Design review of a nanobody against a putative pre-16S rRNA nuclease

The target is a putative pre-16S rRNA nuclease from Chloroflexota, and the sequence used may be one domain of it. The site comprises a stretch of β-strand, the neighboring helices and loops, and the C-terminal tail.

Target sequence: MEAIVKYLGLDIGDKRVGVACGDAEVRIATPLQVIARGTIEQDARALAQIAREYDAAHLIVGLPRNMDGTQGAQANAVIAYAQNIARALDLPLTLWDERLTTVEATRRTHETGARGKKSRRNLDAIAAAVILQDFLDSQLGQATEDTGDTEGVGKDEAFFAS

Starting nanobody, 123 residues: QVQLQESGGGLVQAGGSLRLSCAASGRTGSLNTIGWFRQAPGKEREFVTAINLIDDTTNYADSVKGRFTISRDNAKNTAYLQMNSLKPEDTAVYYCAGSNIFFALRSKDFAYWGQGTQVTVSS

A model of the two together, with the target as the first chain:
């Protein structure tokens, strides 16, 4: 029996990285923590320790594309950082388009409706969990897909990300 | 969930050209990589080429460099494989493949596969 694939989800910001975990069996993303960004080497060490603790085998990183599908400065910075982390940890990387998730709606709700003193640390870890949860939900059809039933069905249109 | 459908295969004379298409549907925005593999009779499936949909980097197997070109049309959700200067050893079933993995190059890195299209190059 093959080991169940475990994931870390990352919400990479300018000053902080939100971290979540989940696995392919339970498919529930759980917010874990937030790390403050330092050098890439410091961040890689912190994330490697978290990945080892949770036996993570795959990194899922939110990609903040513009709504029209183009990639601005923020997206490019995230891509570069994620590649460096994935290389340092020697883990497979998936960049997960945030337009495919509820993370942007979640952030907007918290930004416009938030009251009192809320930690940005909690928000970043929650964002990471939303990203990872959407990825896990997308894998359900893949994990349960019958190889004979959906061949050649192309009625639903989706656009290649660019 | 992503569905891939190849087209454009057929019979062509050596030295000729052919363009394969891979139409994608479903949650195609989740793809990080799309590529082409081929399998000749009695042989293992082998990598031909891939394009990273995030940064547009391309990779080619040595056997096809300079002859094959991978491209995409985002408006049509379609990837293409332009095959020029075809040789009899290019004869194979060609598969379009898709991956959520950023550094996908080996067949095990690809979760989504088309049914394949036959390309036959006669001498």

Residues are numbered sequentially along each chain, without an antibody numbering scheme. All structures here are modeled, so every effect on binding is a prediction and none is a measurement. Each candidate is made from, and compared with, the best design so far, called the baseline. Replacements are always in the binder.

1. Asp55→Arg reverses the charge of a CDR2 residue that only grazes target Gln83. The predicted call is no difference. Arginine lies against target Ile79 and hydrogen-bonds to Gln83, but the cost of ordering a long, flexible side chain may offset those gains. The starting design remains the baseline.

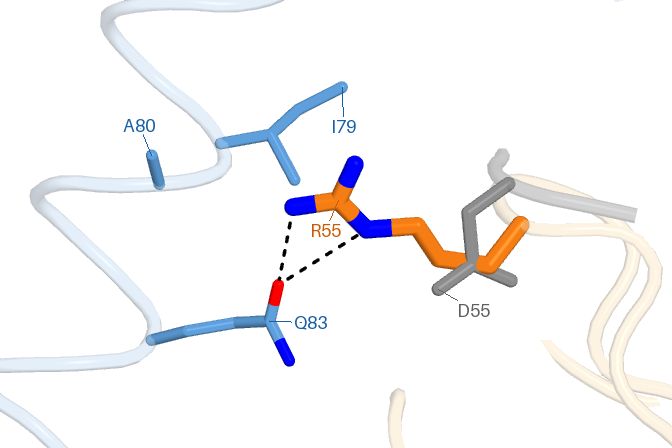
Asp55→Arg beside target Ile79, Ala80 and Gln83, with the old side chain in gray, the new one in orange and target residues in blue. Here and below, any dashes link polar atoms that lie close in one sampled model; the text goes by what most predictions agree on, which may be fewer bonds.

2. Thr28→Ile replaces a CDR1 residue that hydrogen-bonds to the backbone of target Phe159. Against the baseline, it likely ties on predicted binding. The pose shifts, and isoleucine rests along target Glu157, Ala158 and Phe159, with a hydrogen bond from its backbone to Glu157. Binder Ala24 and Leu53 also reach Phe159. This looks like an even trade between two ways of holding the tail, and it is not kept.

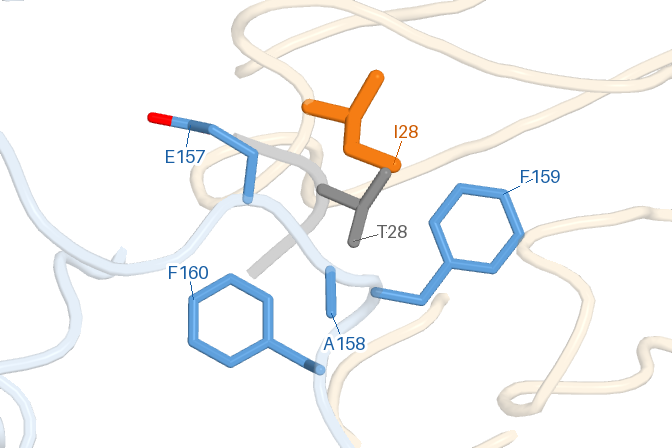
Thr28→Ile with target Glu157, Ala158, Phe159 and Phe160.

3. Asn100→Leu puts a nonpolar side chain of similar size on a CDR3 residue whose backbone hydrogen-bonds to target Thr94. Predicted binding to the target is improved. Leucine keeps that bond and adds no steady contact, so the contacts do not explain the gain. One possibility is that leucine is cheaper to shield from water than an amide with no partner. This candidate becomes the baseline.

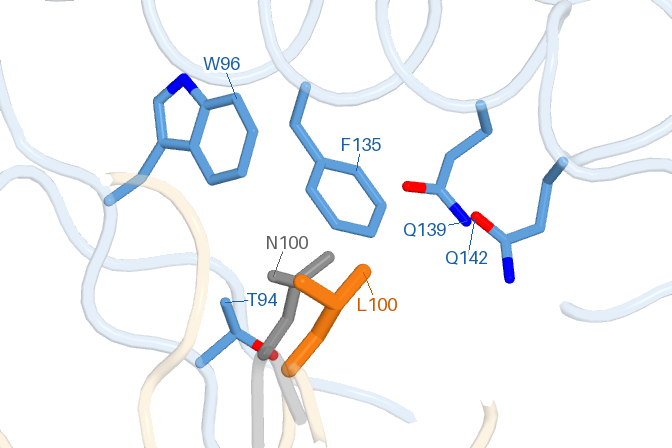
Binder Asn100→Leu with target Thr94, Trp96, Phe135, Gln139 and Gln142.

4. Phe102→Ile changes a CDR3 residue that sits against target Gln83, Leu93 and Leu95 and shares a backbone-to-backbone hydrogen bond with Leu93. The replacement is predicted to be strongly unfavorable for binding. Isoleucine retains the same partners and the bond, while binder Phe103 loses target Arg87 and binder Asn74 gains a hydrogen bond to the backbone of target Phe160. The broad ring probably covers this surface, and supports its neighbor, better than a smaller branched side chain can. Phe102 stays.

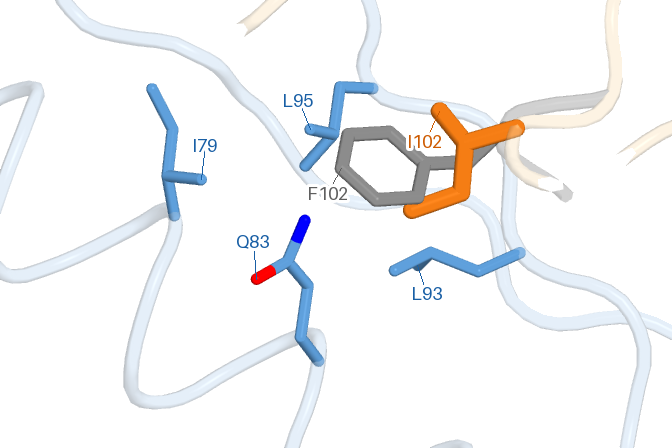
Phe102→Ile with target Ile79, Gln83, Leu93 and Leu95.

5. Tyr112→Ile removes a CDR3 ring that both leans on and hydrogen-bonds to target Gln142. Introduce it and the prediction is no real shift in binding. The pose moves, and isoleucine makes only glancing contact with Gln142. The tyrosine's interaction seems to be worth little, perhaps because water satisfies the glutamine equally well. The baseline is unchanged.

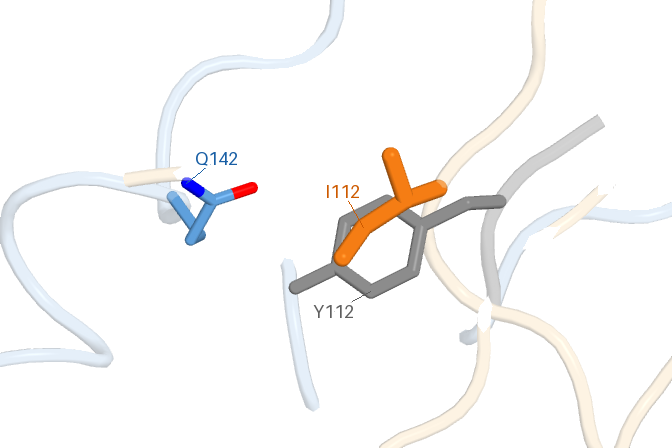
Tyr112→Ile with target Gln142.

6. Thr28→Ile returns, now on the baseline carrying Asn100→Leu, where the threonine has no steady target contact. The computed call is no difference. Isoleucine finds no lasting partner either, the pose shifts, and binder Tyr112 lets go of target Gln142. The tie again suggests that neither the side chain at position 28 nor the Gln142 contact is decisive. Thr28 stays.

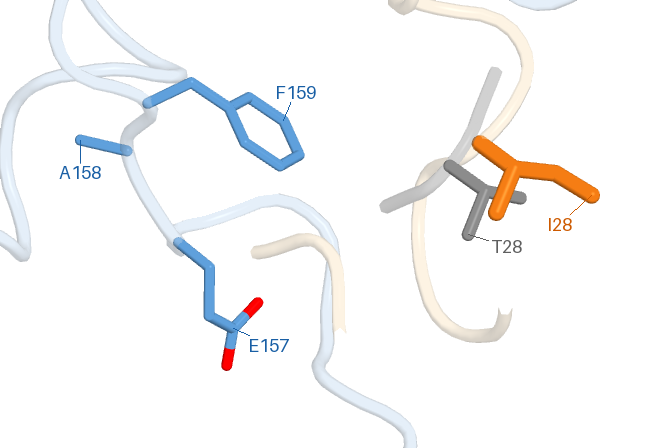
Thr28→Ile with target Glu157, Ala158 and Phe159.

7. Asp55→Gly deletes the side chain that brushes target Gln83. Against the baseline, it is expected to tie on binding. Glycine has no steady contact, and the pose rearranges. Binder Ser30 gains a hydrogen bond to the backbone of target Asp97, and binder Leu53 takes over from Ile54 against target Leu95. Binder Ile54 also loses its bond to target Gln71, and binder Phe103 leaves target Arg87. Simply removing the charge appears insufficient, and the candidate is set aside.

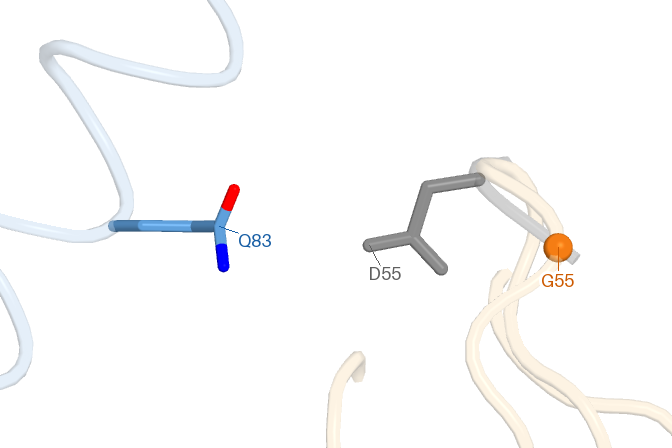
Asp55→Gly with target Gln83.

8. Asp55→Val exchanges the same aspartate, at the fringe of target Gln83, for a small branched hydrophobe. Modeled binding is improved. Valine only skims target Ile79 and Gln83, so direct contact explains little. Since arginine and glycine both tie, the benefit may come from placing a compact nonpolar group near Ile79 without making the loop or side chain more flexible. Val55 joins Leu100 in the baseline.

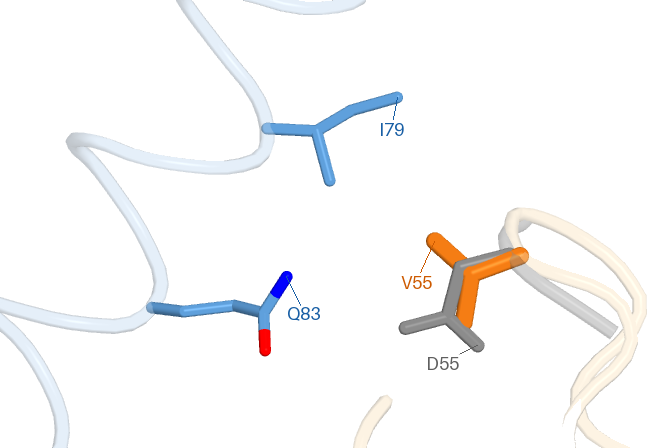
Asp55→Val with target Ile79 and Gln83.

9. Asn32→Gln and Phe103→Leu come together. In CDR1, Asn32 touches target Leu95 and hydrogen-bonds to its backbone, while in CDR3, Phe103 rests on target Gln83. The pair is predicted to be strongly unfavorable for binding. Gln32 keeps the bond and contacts target Thr94 and Leu95, but Leu103 scarcely reaches Gln83. Binder Arg27 loses a salt bridge to target Asp134, and binder Ile54 loses target Leu63 and Gln71. New contacts from binder Val55 to target Ile79 and binder Ile101 to target Pro92 do not compensate. The longer amide, the missing ring or both could be responsible, and neither replacement is kept.

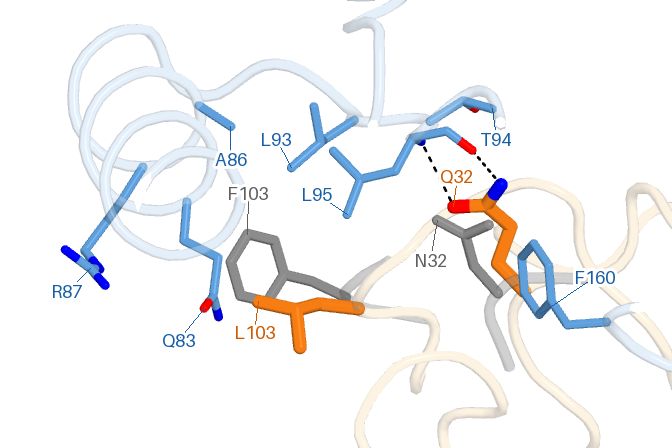
Asn32→Gln and Phe103→Leu with target residues including Gln83, Arg87, Thr94 and Leu95.

10. Ile54→Leu moves the branch point of a CDR2 residue that nestles among target Leu63, Ile79 and Leu95, with a hydrogen bond from its backbone to target Gln71. Introduce it and what you get is essentially no shift in computed binding. Leucine keeps the bond but, of the hydrophobic partners, only Leu95. In the adjusted pose, binder Gly29 hydrogen-bonds to target Arg65, binder Ser30 bonds to the backbone of target Asp97, and binder Phe102 reaches Ile79. These gains may balance the lost packing. Ile54 stays.

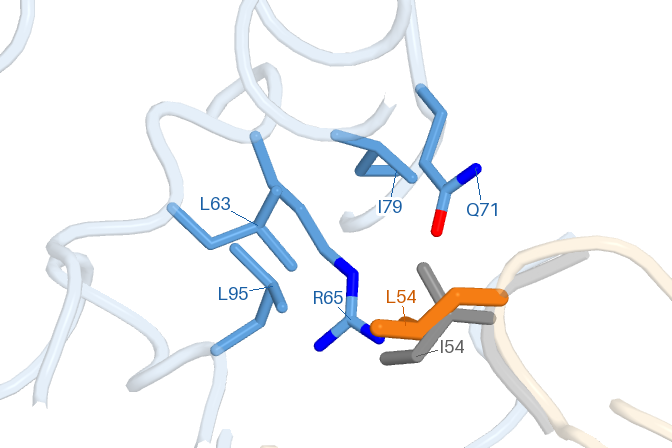
Ile54→Leu with target Leu63, Arg65, Gln71, Ile79 and Leu95.

11. Gly29→Phe and Asn32→Ala both alter CDR1. Gly29 lightly touches target Arg65, Leu100 and Ala158, and Asn32 holds target Leu95 through packing and a hydrogen bond to its backbone. The predicted call is much worse. Phe29 lies on target Leu100, while Ala32 has no steady contact. The pose shifts, bringing binder Ile101 and Phe102 to target Pro92 and Ile79, respectively, and taking binder Ile54 off target Leu63. Losing the asparagine's bond is a plausible cause, although the bulky ring could also contribute. Both replacements are dropped.

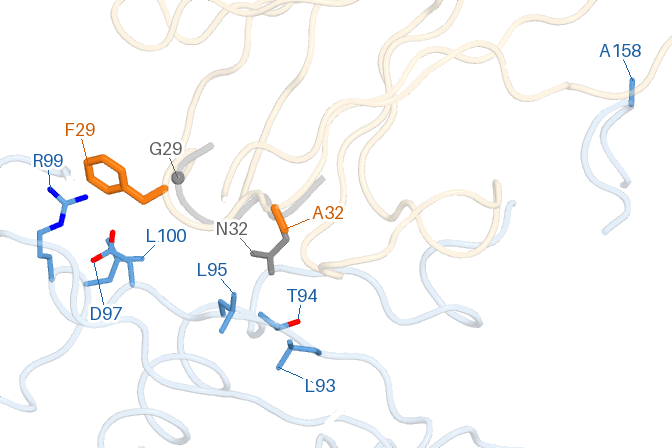
Gly29→Phe and Asn32→Ala with target residues including Thr94, Leu95, Leu100 and Ala158.

12. Gly29→Leu and Ser30→Thr enlarge adjacent CDR1 residues. The glycine grazes target Arg65, Leu100 and Ala158, and the serine sits against target Trp96. Against the baseline, the pair likely wins on predicted binding. Leu29 settles against target Leu100 and Ala161, and Thr30 maintains the Trp96 contact. The added hydrophobic packing is a reasonable explanation, but threonine may also steady the loop, and neither replacement is tested alone. Both enter the baseline.

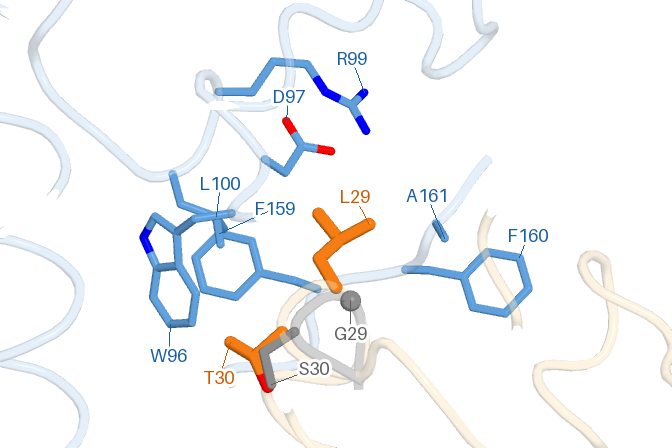
Gly29→Leu and Ser30→Thr with target residues including Trp96, Leu100 and Ala161.

13. Gly26→Glu adds an acidic side chain at a CDR1 position in faint contact with target Glu157. Predicted binding to the target is impaired. The glutamate finds no steady partner, and the pose shifts. Binder Leu29 leaves target Leu100 and binder Asn74 leaves target Phe160, although binder Asn32 and Leu100 pick up target Thr94 and Phe135, respectively. Repulsion from Glu157, or loss of a backbone shape that glycine permits, may be displacing the loop. Gly26 stays.

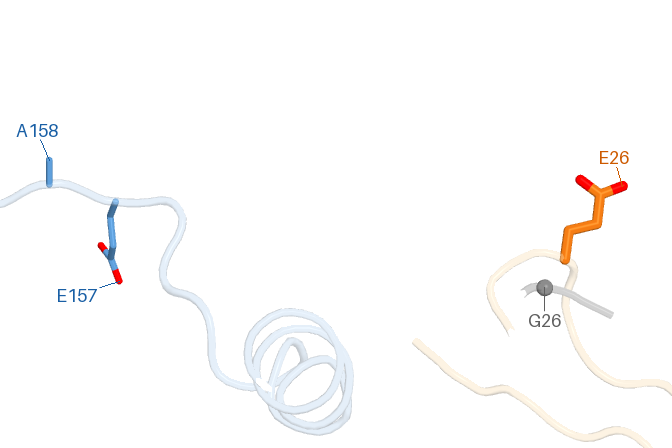
Gly26→Glu with target Glu157 and Ala158.

14. Asn32→Tyr puts a large aromatic group in place of the amide that hydrogen-bonds to the backbone of target Leu95. It is computed to be strongly unfavorable for binding. The binder cannot be placed reliably on the target, so no new contacts can be described. Tyrosine is probably too large for a position so close to the strand and unable to reproduce the bond. The baseline keeps Asn32.

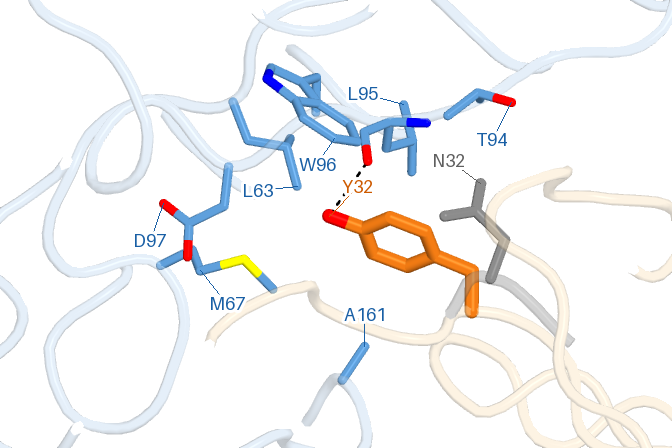
Asn32→Tyr with target residues including Thr94, Leu95, Trp96 and Asp97.

15. Leu53→Glu puts a negative charge on a CDR2 residue that just reaches target Arg65. Introduce it and the result is a large decline in predicted binding. Glutamate stays at the margin of Arg65 and forms no salt bridge. As the pose shifts, binder Asn32 gains target Thr94, but binder Asn74 and Phe103 lose target Phe160 and Arg87, respectively. The charge may give up water without gaining a partner, or leucine may help shape the loop. The candidate is not kept.

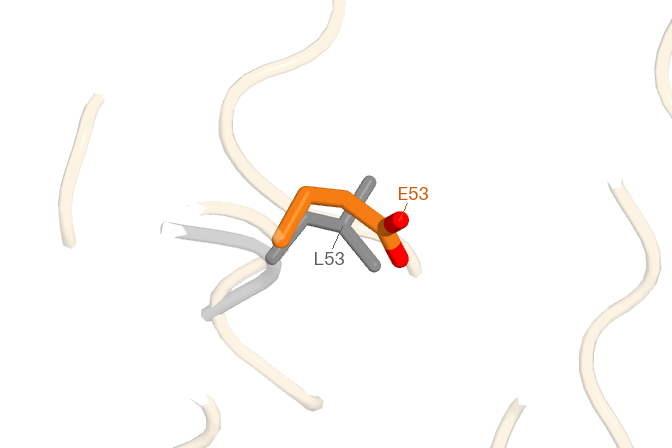
Leu53→Glu, with no target residue close enough to be drawn.

The best design overall is candidate 12, which carries Gly29→Leu, Ser30→Thr, Asp55→Val and Asn100→Leu. Its predicted binding is far better than that of the starting nanobody, and its interface is modeled with confidence.

Final sequence: QVQLQESGGGLVQAGGSLRLSCAASGRTLTLNTIGWFRQAPGKEREFVTAINLIVDTTNYADSVKGRFTISRDNAKNTAYLQMNSLKPEDTAVYYCAGSLIFFALRSKDFAYWGQGTQVTVSS

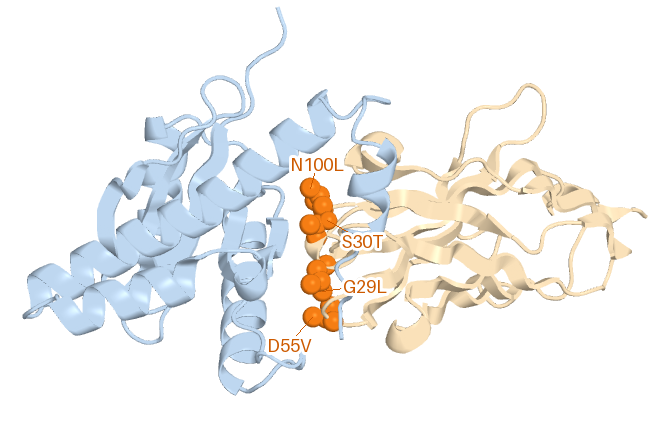
The whole final complex, with the target in pale blue, the binder in pale orange and the side chains that differ from the start as orange spheres.

The predictions favor a binder that hydrogen-bonds along the target strand from Leu93 to Leu95 and surrounds those bonds with nonpolar packing. The bonds come from the side chain of binder Asn32 and the backbones of binder Leu100 and Phe102. Keep the short amide at 32, since every candidate that changes it fares far worse, though only tyrosine is tested alone. Prefer leucine to asparagine at 100, and keep the aromatic ring at 102. Binder Phe103, against target Gln83 and Arg87, is also worth retaining, on less direct evidence.

Around that core, the models favor aliphatic side chains in CDR2: leucine at 53, isoleucine or leucine at 54, and valine at 55. In CDR1 they favor Leu29 with Thr30, which together cover target Trp96, Leu100 and Ala161. Binder positions 28 and 112 accept isoleucine without benefit. Avoid glutamate at 26 and 53, and do not judge a replacement by new contacts alone, because several candidates gain them with no improvement in predicted binding.